# A Helical Minibinder Against a DUF3892 Protein

The starting design is a 92-residue minibinder that lays its first and third helices against its target, a DUF3892 domain-containing protein from Lentilactobacillus.

Target sequence: MIHQIVAIRLRTYSKGKQASPENIDLIKQASGKIELIQATAANIIRGDHYFYILGNGTYEITYDYDHDNALYIKTKNSLSRHDRLLDLPRI

Starting design: MTRRERLRRIANELLDRFNGAQDRFFEIVEEGGDAEQLRRAADEVRALLRVADRLKRGAREERDRDLQAVLAAIEMALRRLLELIEAELAAM

On binder helix 1, Asn12, Leu15 and Asp16 gather around target Arg46, while Phe18, Gln22, Asp23 and Phe26 follow the target from Ala39 back to Lys33. Helix 3 runs across target Ile45, Ala42, Leu71, Gln38 and Leu36.

All structures and binding effects described here are computed, not measured. Each design adds one mutation to the template, the best design so far, which is replaced only when a design ranks above it.

## Along both binding helices

Q: Does mutating Ala69 to Glu outperform the starting template?

A: Yes, it is predicted to bind better. Ala69, on helix 3, only grazes target Ile45. Glutamate rests against that residue and target Tyr63, and hydrogen bonds to target Tyr63 and Tyr65. Its reach and polar tip probably suit the tyrosine hydroxyls. Glu69 joins the template.

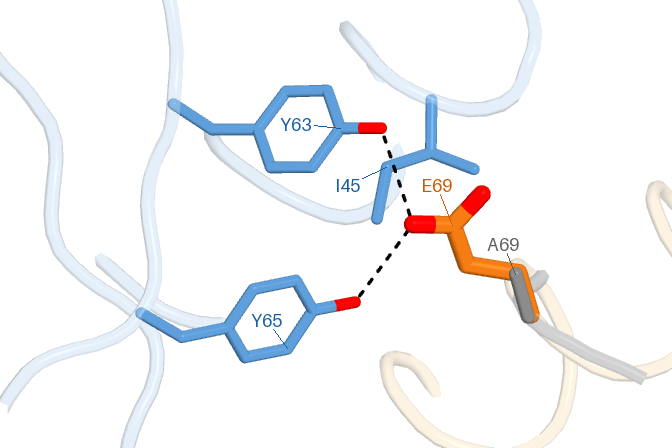
Ala69 to Glu, with the old side chain gray, the new one orange, and target Ile45, Tyr63 and Tyr65 blue. These views use one predicted model apiece and draw its polar contacts as dashes; a bond that most other predictions lack is treated as absent in the text.

Q: Does the Gln22 to Trp design gain or lose affinity?

A: It loses a great deal of predicted affinity. Gln22, on helix 1, lies against target Glu35 and Leu36 and hydrogen bonds to the Leu36 backbone. With tryptophan, the binder cannot be placed reliably. The bulky ring probably cannot copy the amide's fit along this strand.

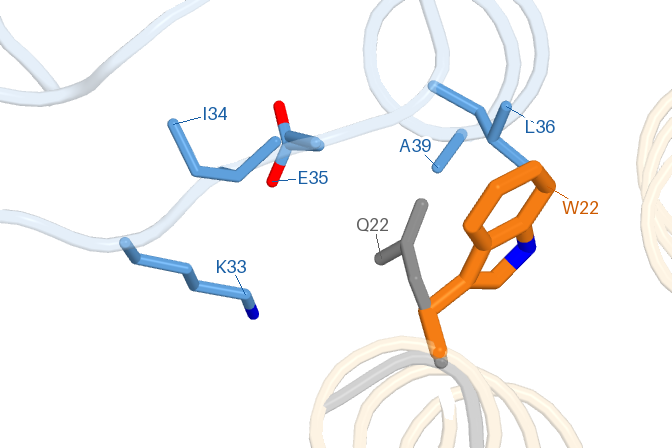
Gln22 to Trp, laid onto the template's pose, near target Glu35 and Leu36.

Q: Does Ala73 to Ser reduce affinity?

A: Yes, modelled affinity falls. Both side chains sit on helix 3 against target Ala42. Serine may be carrying a hydroxyl into a nonpolar spot, where nothing repays the cost of shedding water.

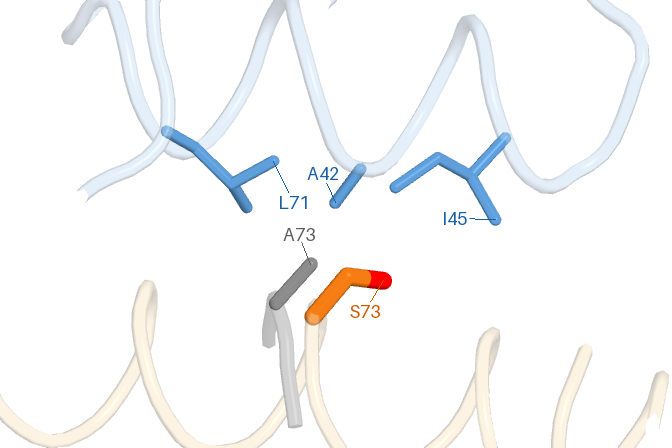
Ala73 to Ser, with target Ala42, Ile45 and Leu71.

Q: Does the Asn12 to Gln design outperform the template?

A: No, it is predicted to underperform. Asn12, on helix 1, hydrogen bonds to target Arg46, which glutamine only brushes. The extra methylene likely misplaces the amide. Elsewhere, target Leu36 trades contact with binder Phe18 for binder Leu84.

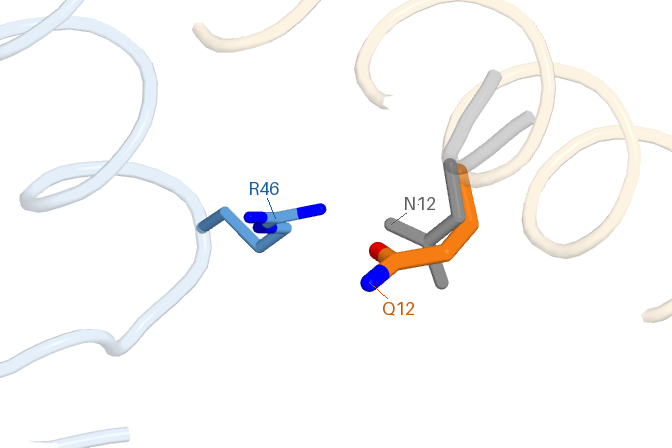
Asn12 to Gln, beside target Arg46.

Q: Is affinity gained or lost with Ala77 to Glu?

A: Predicted affinity drops sharply. Ala77, on helix 3, nestles against target Gln38. With glutamate, the binder adopts a different pose, and the new side chain meets target Ile34. The original seat may have no room for a long, charged residue.

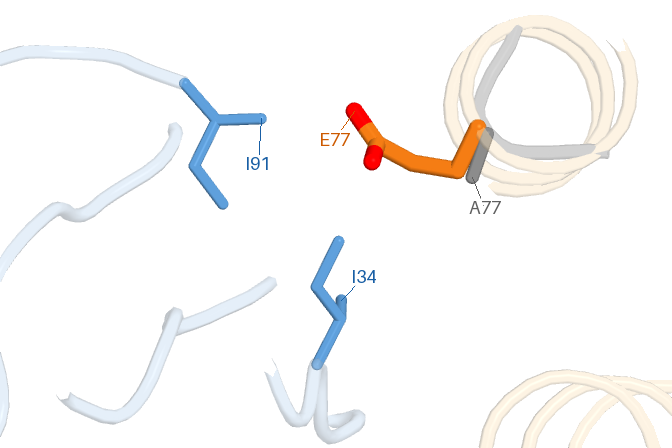
Ala77 to Glu, with the old binder laid onto the new pose, near target Ile34 and Ile91.

## The face of helix 1

Q: Does Phe18 to Tyr weaken binding?

A: Yes, computed binding is far weaker. Either ring contacts target Leu36 and Ala39, so the contacts alone do not explain the loss. One possibility is that the added hydroxyl finds no partner among these nonpolar side chains.

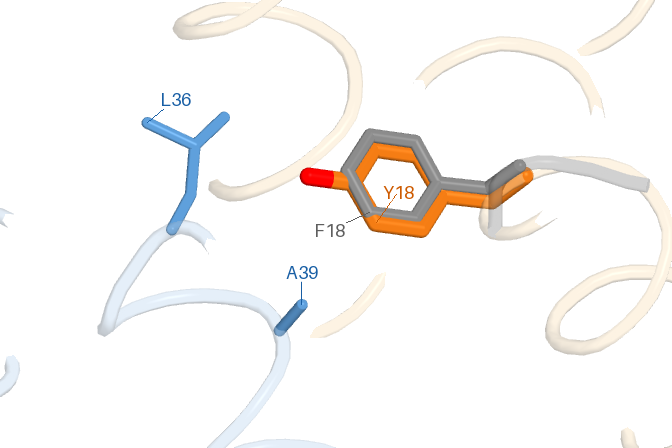
Phe18 to Tyr, with target Leu36 and Ala39.

Q: Does Phe26 to Tyr improve on the template?

A: No, it is expected to bind far worse. Phe26 covers target Leu26 and Ile34, whereas the tyrosine design yields no trustworthy pose. This greasy patch may not accommodate a polar tip on the ring.

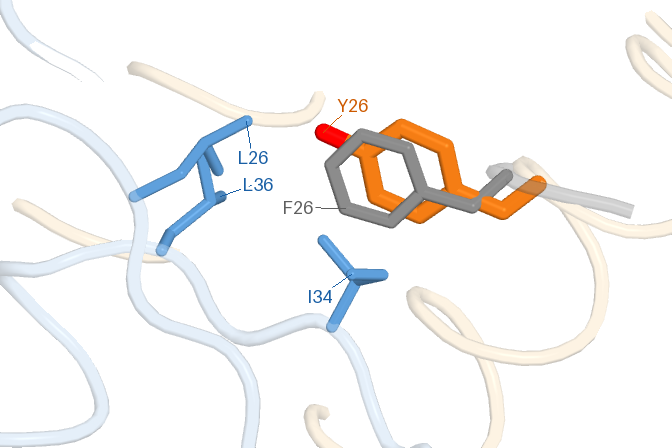
Phe26 to Tyr, with target Leu26, Ile34 and Leu36.

Q: Does Asp16 to Tyr bring a gain or a loss in affinity?

A: The prediction is a large loss. Asp16 lightly touches target Arg46 in this template, and tyrosine makes no lasting target contact. Binder Glu69 also loses its hydrogen bond to target Tyr65, and binder Arg80 leaves target Leu36. A negative charge near the arginine may matter more than the light contact suggests.

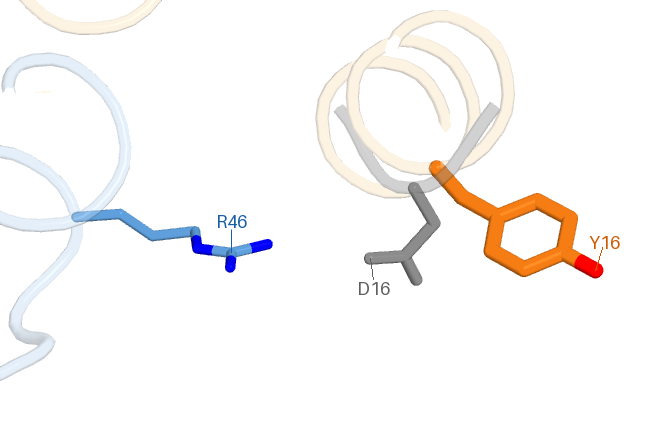
Asp16 to Tyr, beside target Arg46.

## The target's helix and neighboring strands

Q: Does Ala73 to Ile reduce affinity?

A: No, it raises predicted affinity. Alanine reaches only target Ala42, while isoleucine also meets target Ala41, Ile45 and Leu71. Filling this nonpolar hollow apparently outweighs the packing lost by binder Phe18, Glu69 and Met76, and the new proximity of binder Arg80 to the likewise positive target Arg9. The template now carries Glu69 and Ile73.

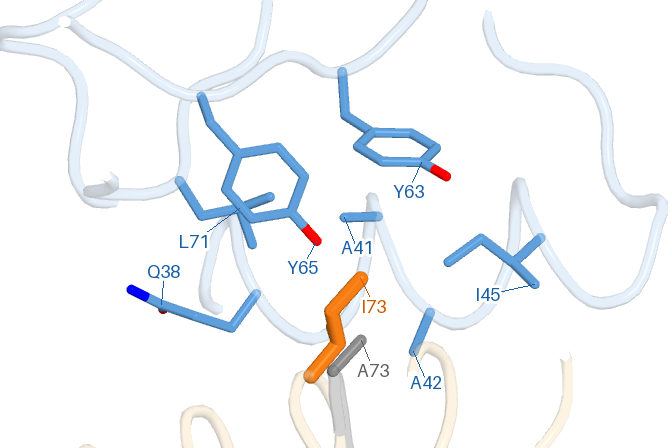
Ala73 to Ile, among target Ala41, Ala42, Ile45 and Leu71.

Q: Does the Leu81 to Tyr design outperform the template?

A: No, its modelled binding is much poorer. At this helix 3 position, both residues merely skim target Leu36, and binder Leu84 even gains contact with that leucine. These contacts do not account for the drop.

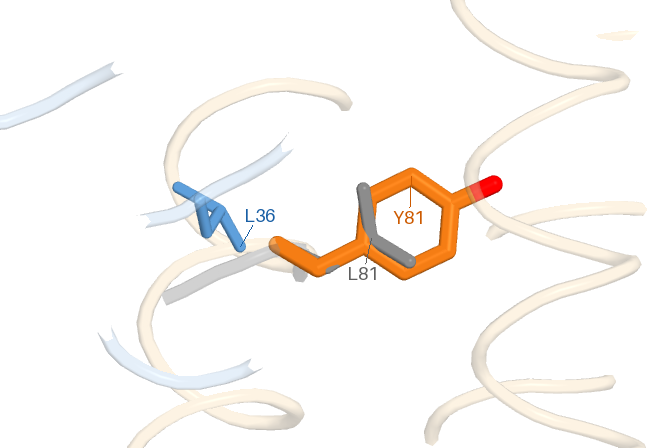
Leu81 to Tyr, beside target Leu36.

Q: Does the binder gain or lose affinity with Phe26 to Ile?

A: It is predicted to lose heavily. The helix 1 ring spans target Leu26 and Ile34, but isoleucine reaches only Ile34. Hydrogen bonds from the binder's Asn12 backbone to target Arg46 and from binder Glu69 to target Tyr65 disappear, though binder Arg80 and Leu84 gain packing. Taken with the tyrosine result, this suggests that the site needs both reach and a nonpolar tip.

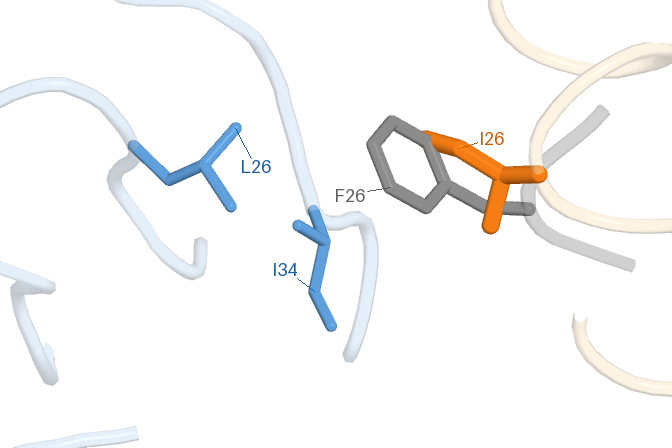
Phe26 to Ile, with target Leu26 and Ile34.

Q: Does Ile73 to Met lower affinity?

A: Yes, computed affinity declines. Methionine keeps isoleucine's partners and adds target Tyr63, and binder Met76 and Arg80 gain packing too. However, binder Glu69 loses its hydrogen bond to target Tyr65. That loss, or the cost of ordering a flexible side chain, may outweigh the added contact.

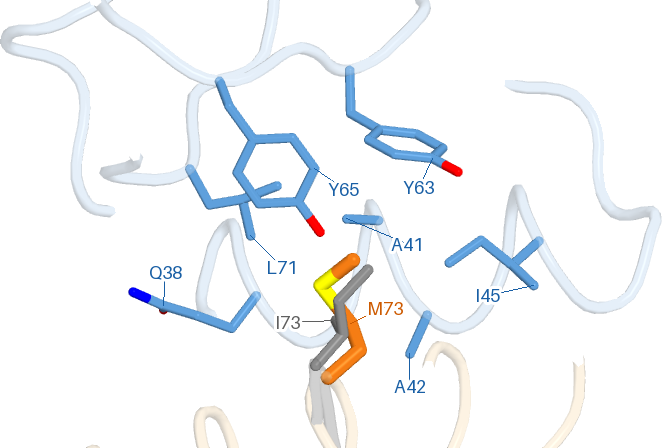
Ile73 to Met, among target Ala41, Ala42, Ile45, Tyr63 and Leu71.

Q: Does Glu69 to Tyr beat the template?

A: No, predicted binding is on par. Tyrosine preserves glutamate's hydrogen bonds to target Tyr63 and Tyr65, and adds packing against those rings and target Ile45. Hydrogen bonding therefore seems to matter more here than charge. The template keeps Glu69.

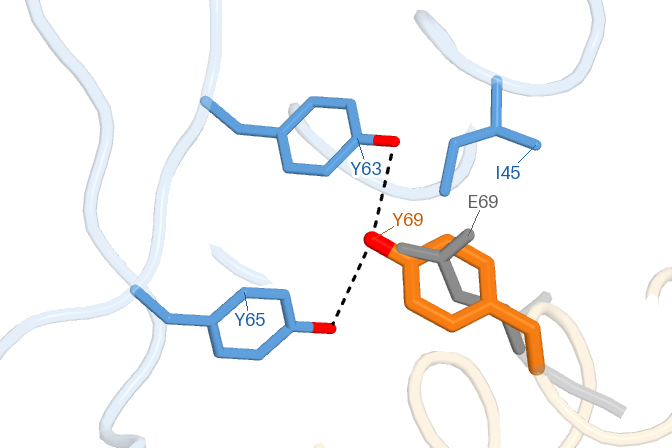
Glu69 to Tyr, with target Ile45, Tyr63 and Tyr65.

Q: With binder Ile73 in place, does Phe18 to Tyr gain or lose affinity?

A: It again loses modelled affinity, though less severely. Both rings now rest on target Ala39, and the unchanged contacts offer no explanation. The repeat is consistent with a hydroxyl being unwelcome at this helix 1 position.

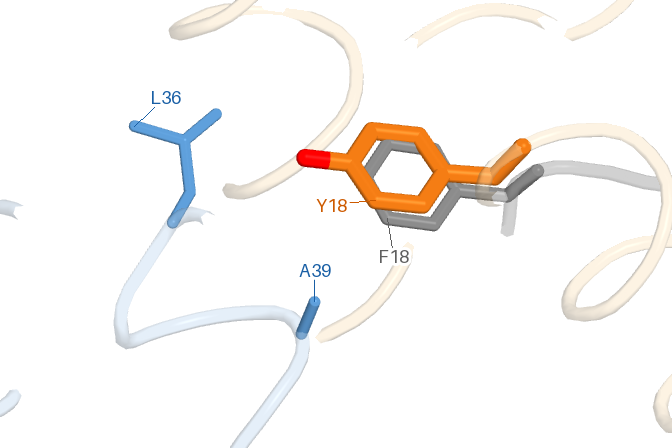
Phe18 to Tyr, near target Leu36 and Ala39.

## Around target Leu36 and Gln38

Q: Does Leu81 to Lys reduce affinity?

A: Yes, predicted affinity falls steeply. Lysine, like leucine, makes only glancing contact with target Leu36, so the interface shows no clear cause. Since tyrosine also fares badly, leucine may help hold the binder's own helices together.

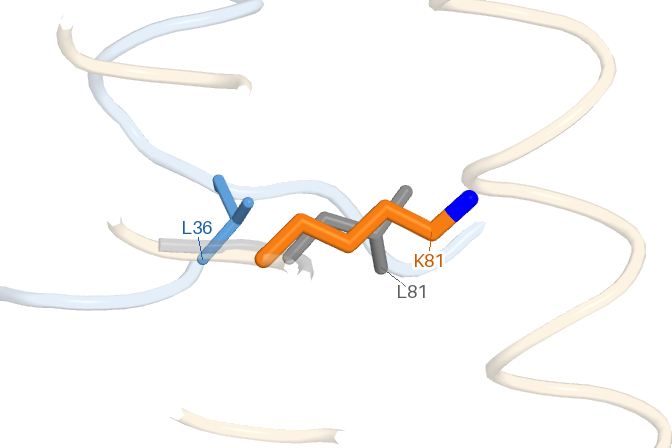
Leu81 to Lys, beside target Leu36.

Q: Does the Arg80 to Met design outperform the template?

A: No, it is expected to bind about equally well. Arg80, on helix 3, leans on target Leu36 and forms a salt bridge with target Asp25, but lies near target Arg9. Methionine retains only the Leu36 contact, and binder Ile73 slips off target Ile45. Removing attraction and repulsion together may roughly cancel out. Arg80 stays.

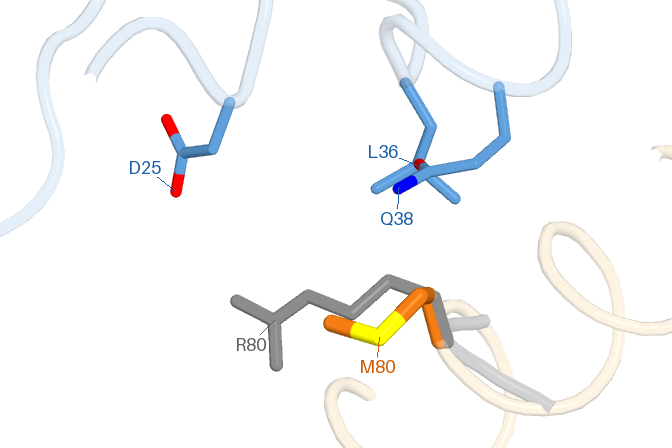
Arg80 to Met, with target Asp25, Leu36 and Gln38.

Q: Is affinity gained or lost with Gln22 to Leu?

A: Much predicted affinity is lost. Leucine keeps the helix 1 contact with target Glu35 and presses against target Leu36, as binder Phe18 now does, but cannot make glutamine's hydrogen bond to the Leu36 backbone. The bond from the binder's Asn12 backbone to target Arg46 also goes. As with tryptophan, the missing amide is the likely cause.

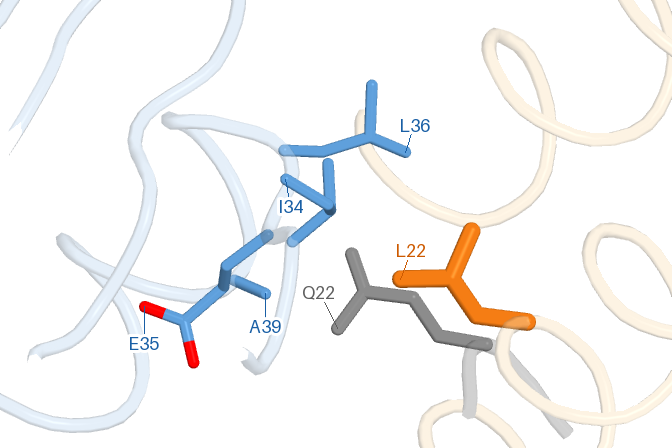
Gln22 to Leu, with target Ile34, Glu35, Leu36 and Ala39.

Q: Does Ala77 to Gly weaken binding?

A: No, computed binding strengthens. Alanine sits against target Gln38, while glycine scarcely meets it or target Leu36. Binder Phe18, Glu69 and Val70 gain packing with target Leu36, Tyr63 and Ala42, respectively, although binder Ile73 loses target Ile45. Glycine usually destabilizes a helix, but here removing the methyl may let the surfaces settle together. Gly77 joins the template.

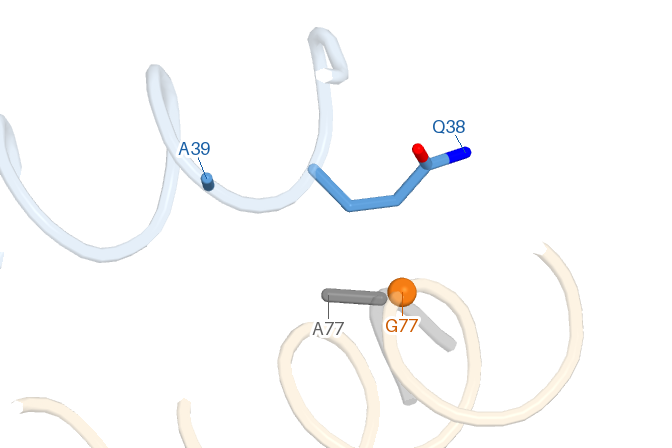
Ala77 to Gly, with target Gln38 and Ala39.

Q: Does Gly77 to Met improve on the template?

A: No, it is predicted to bind far worse. Glycine just skirts target Leu36 and Gln38, and with methionine no dependable pose emerges. Because uncharged methionine and charged glutamate both do poorly, size is probably the obstacle.

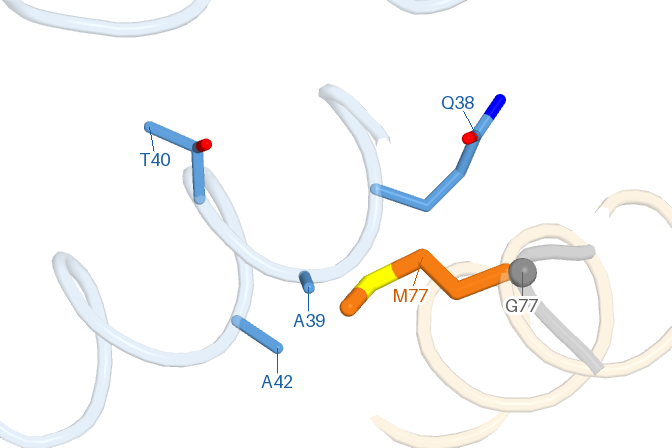
Gly77 to Met, laid onto the template's pose, near target Gln38, Ala39, Thr40 and Ala42.

## The whole interface

The best design overall combines Ala69 to Glu, Ala73 to Ile and Ala77 to Gly. It is predicted to bind far better than the start, and its interface is modelled with confidence.

Final design: MTRRERLRRIANELLDRFNGAQDRFFEIVEEGGDAEQLRRAADEVRALLRVADRLKRGAREERDRDLQEVLAIIEMGLRRLLELIEAELAAM

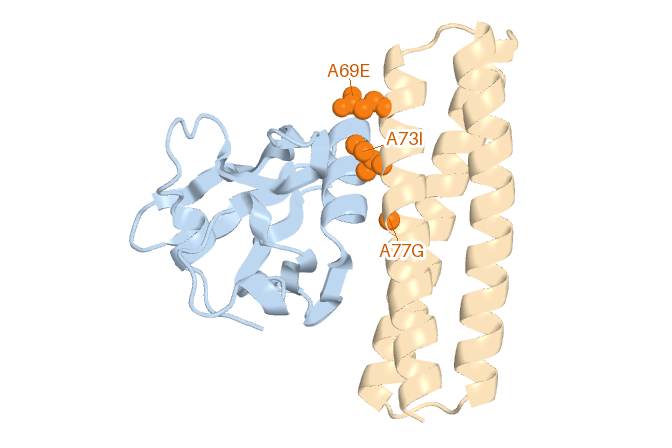
The final complex, with the target pale blue, the binder pale orange and side chains that differ from the start as orange spheres.

On binder helix 1, the predictions favor phenylalanine at positions 18 and 26 over the target's nonpolar patches, Gln22 bonding to the backbone of target Leu36, and short polar Asn12 and acidic Asp16 beside target Arg46. Binder Leu15, Asn19 and Asp23 also contact the target in the final model, but their importance is untested.

On binder helix 3, they favor a long hydrogen-bonding residue at 69, either glutamate or tyrosine, to reach target Tyr63 and Tyr65. They also favor branched, nonpolar isoleucine at 73, glycine at 77 and leucine at 81, while position 80 accepts arginine or methionine.

The binder changes they argue against are hydroxyls at 18, 26 or 73, a shorter side chain at 26, a longer one at 12, tyrosine at 16, hydrophobic replacements at 22, bulk at 77, and tyrosine or lysine at 81.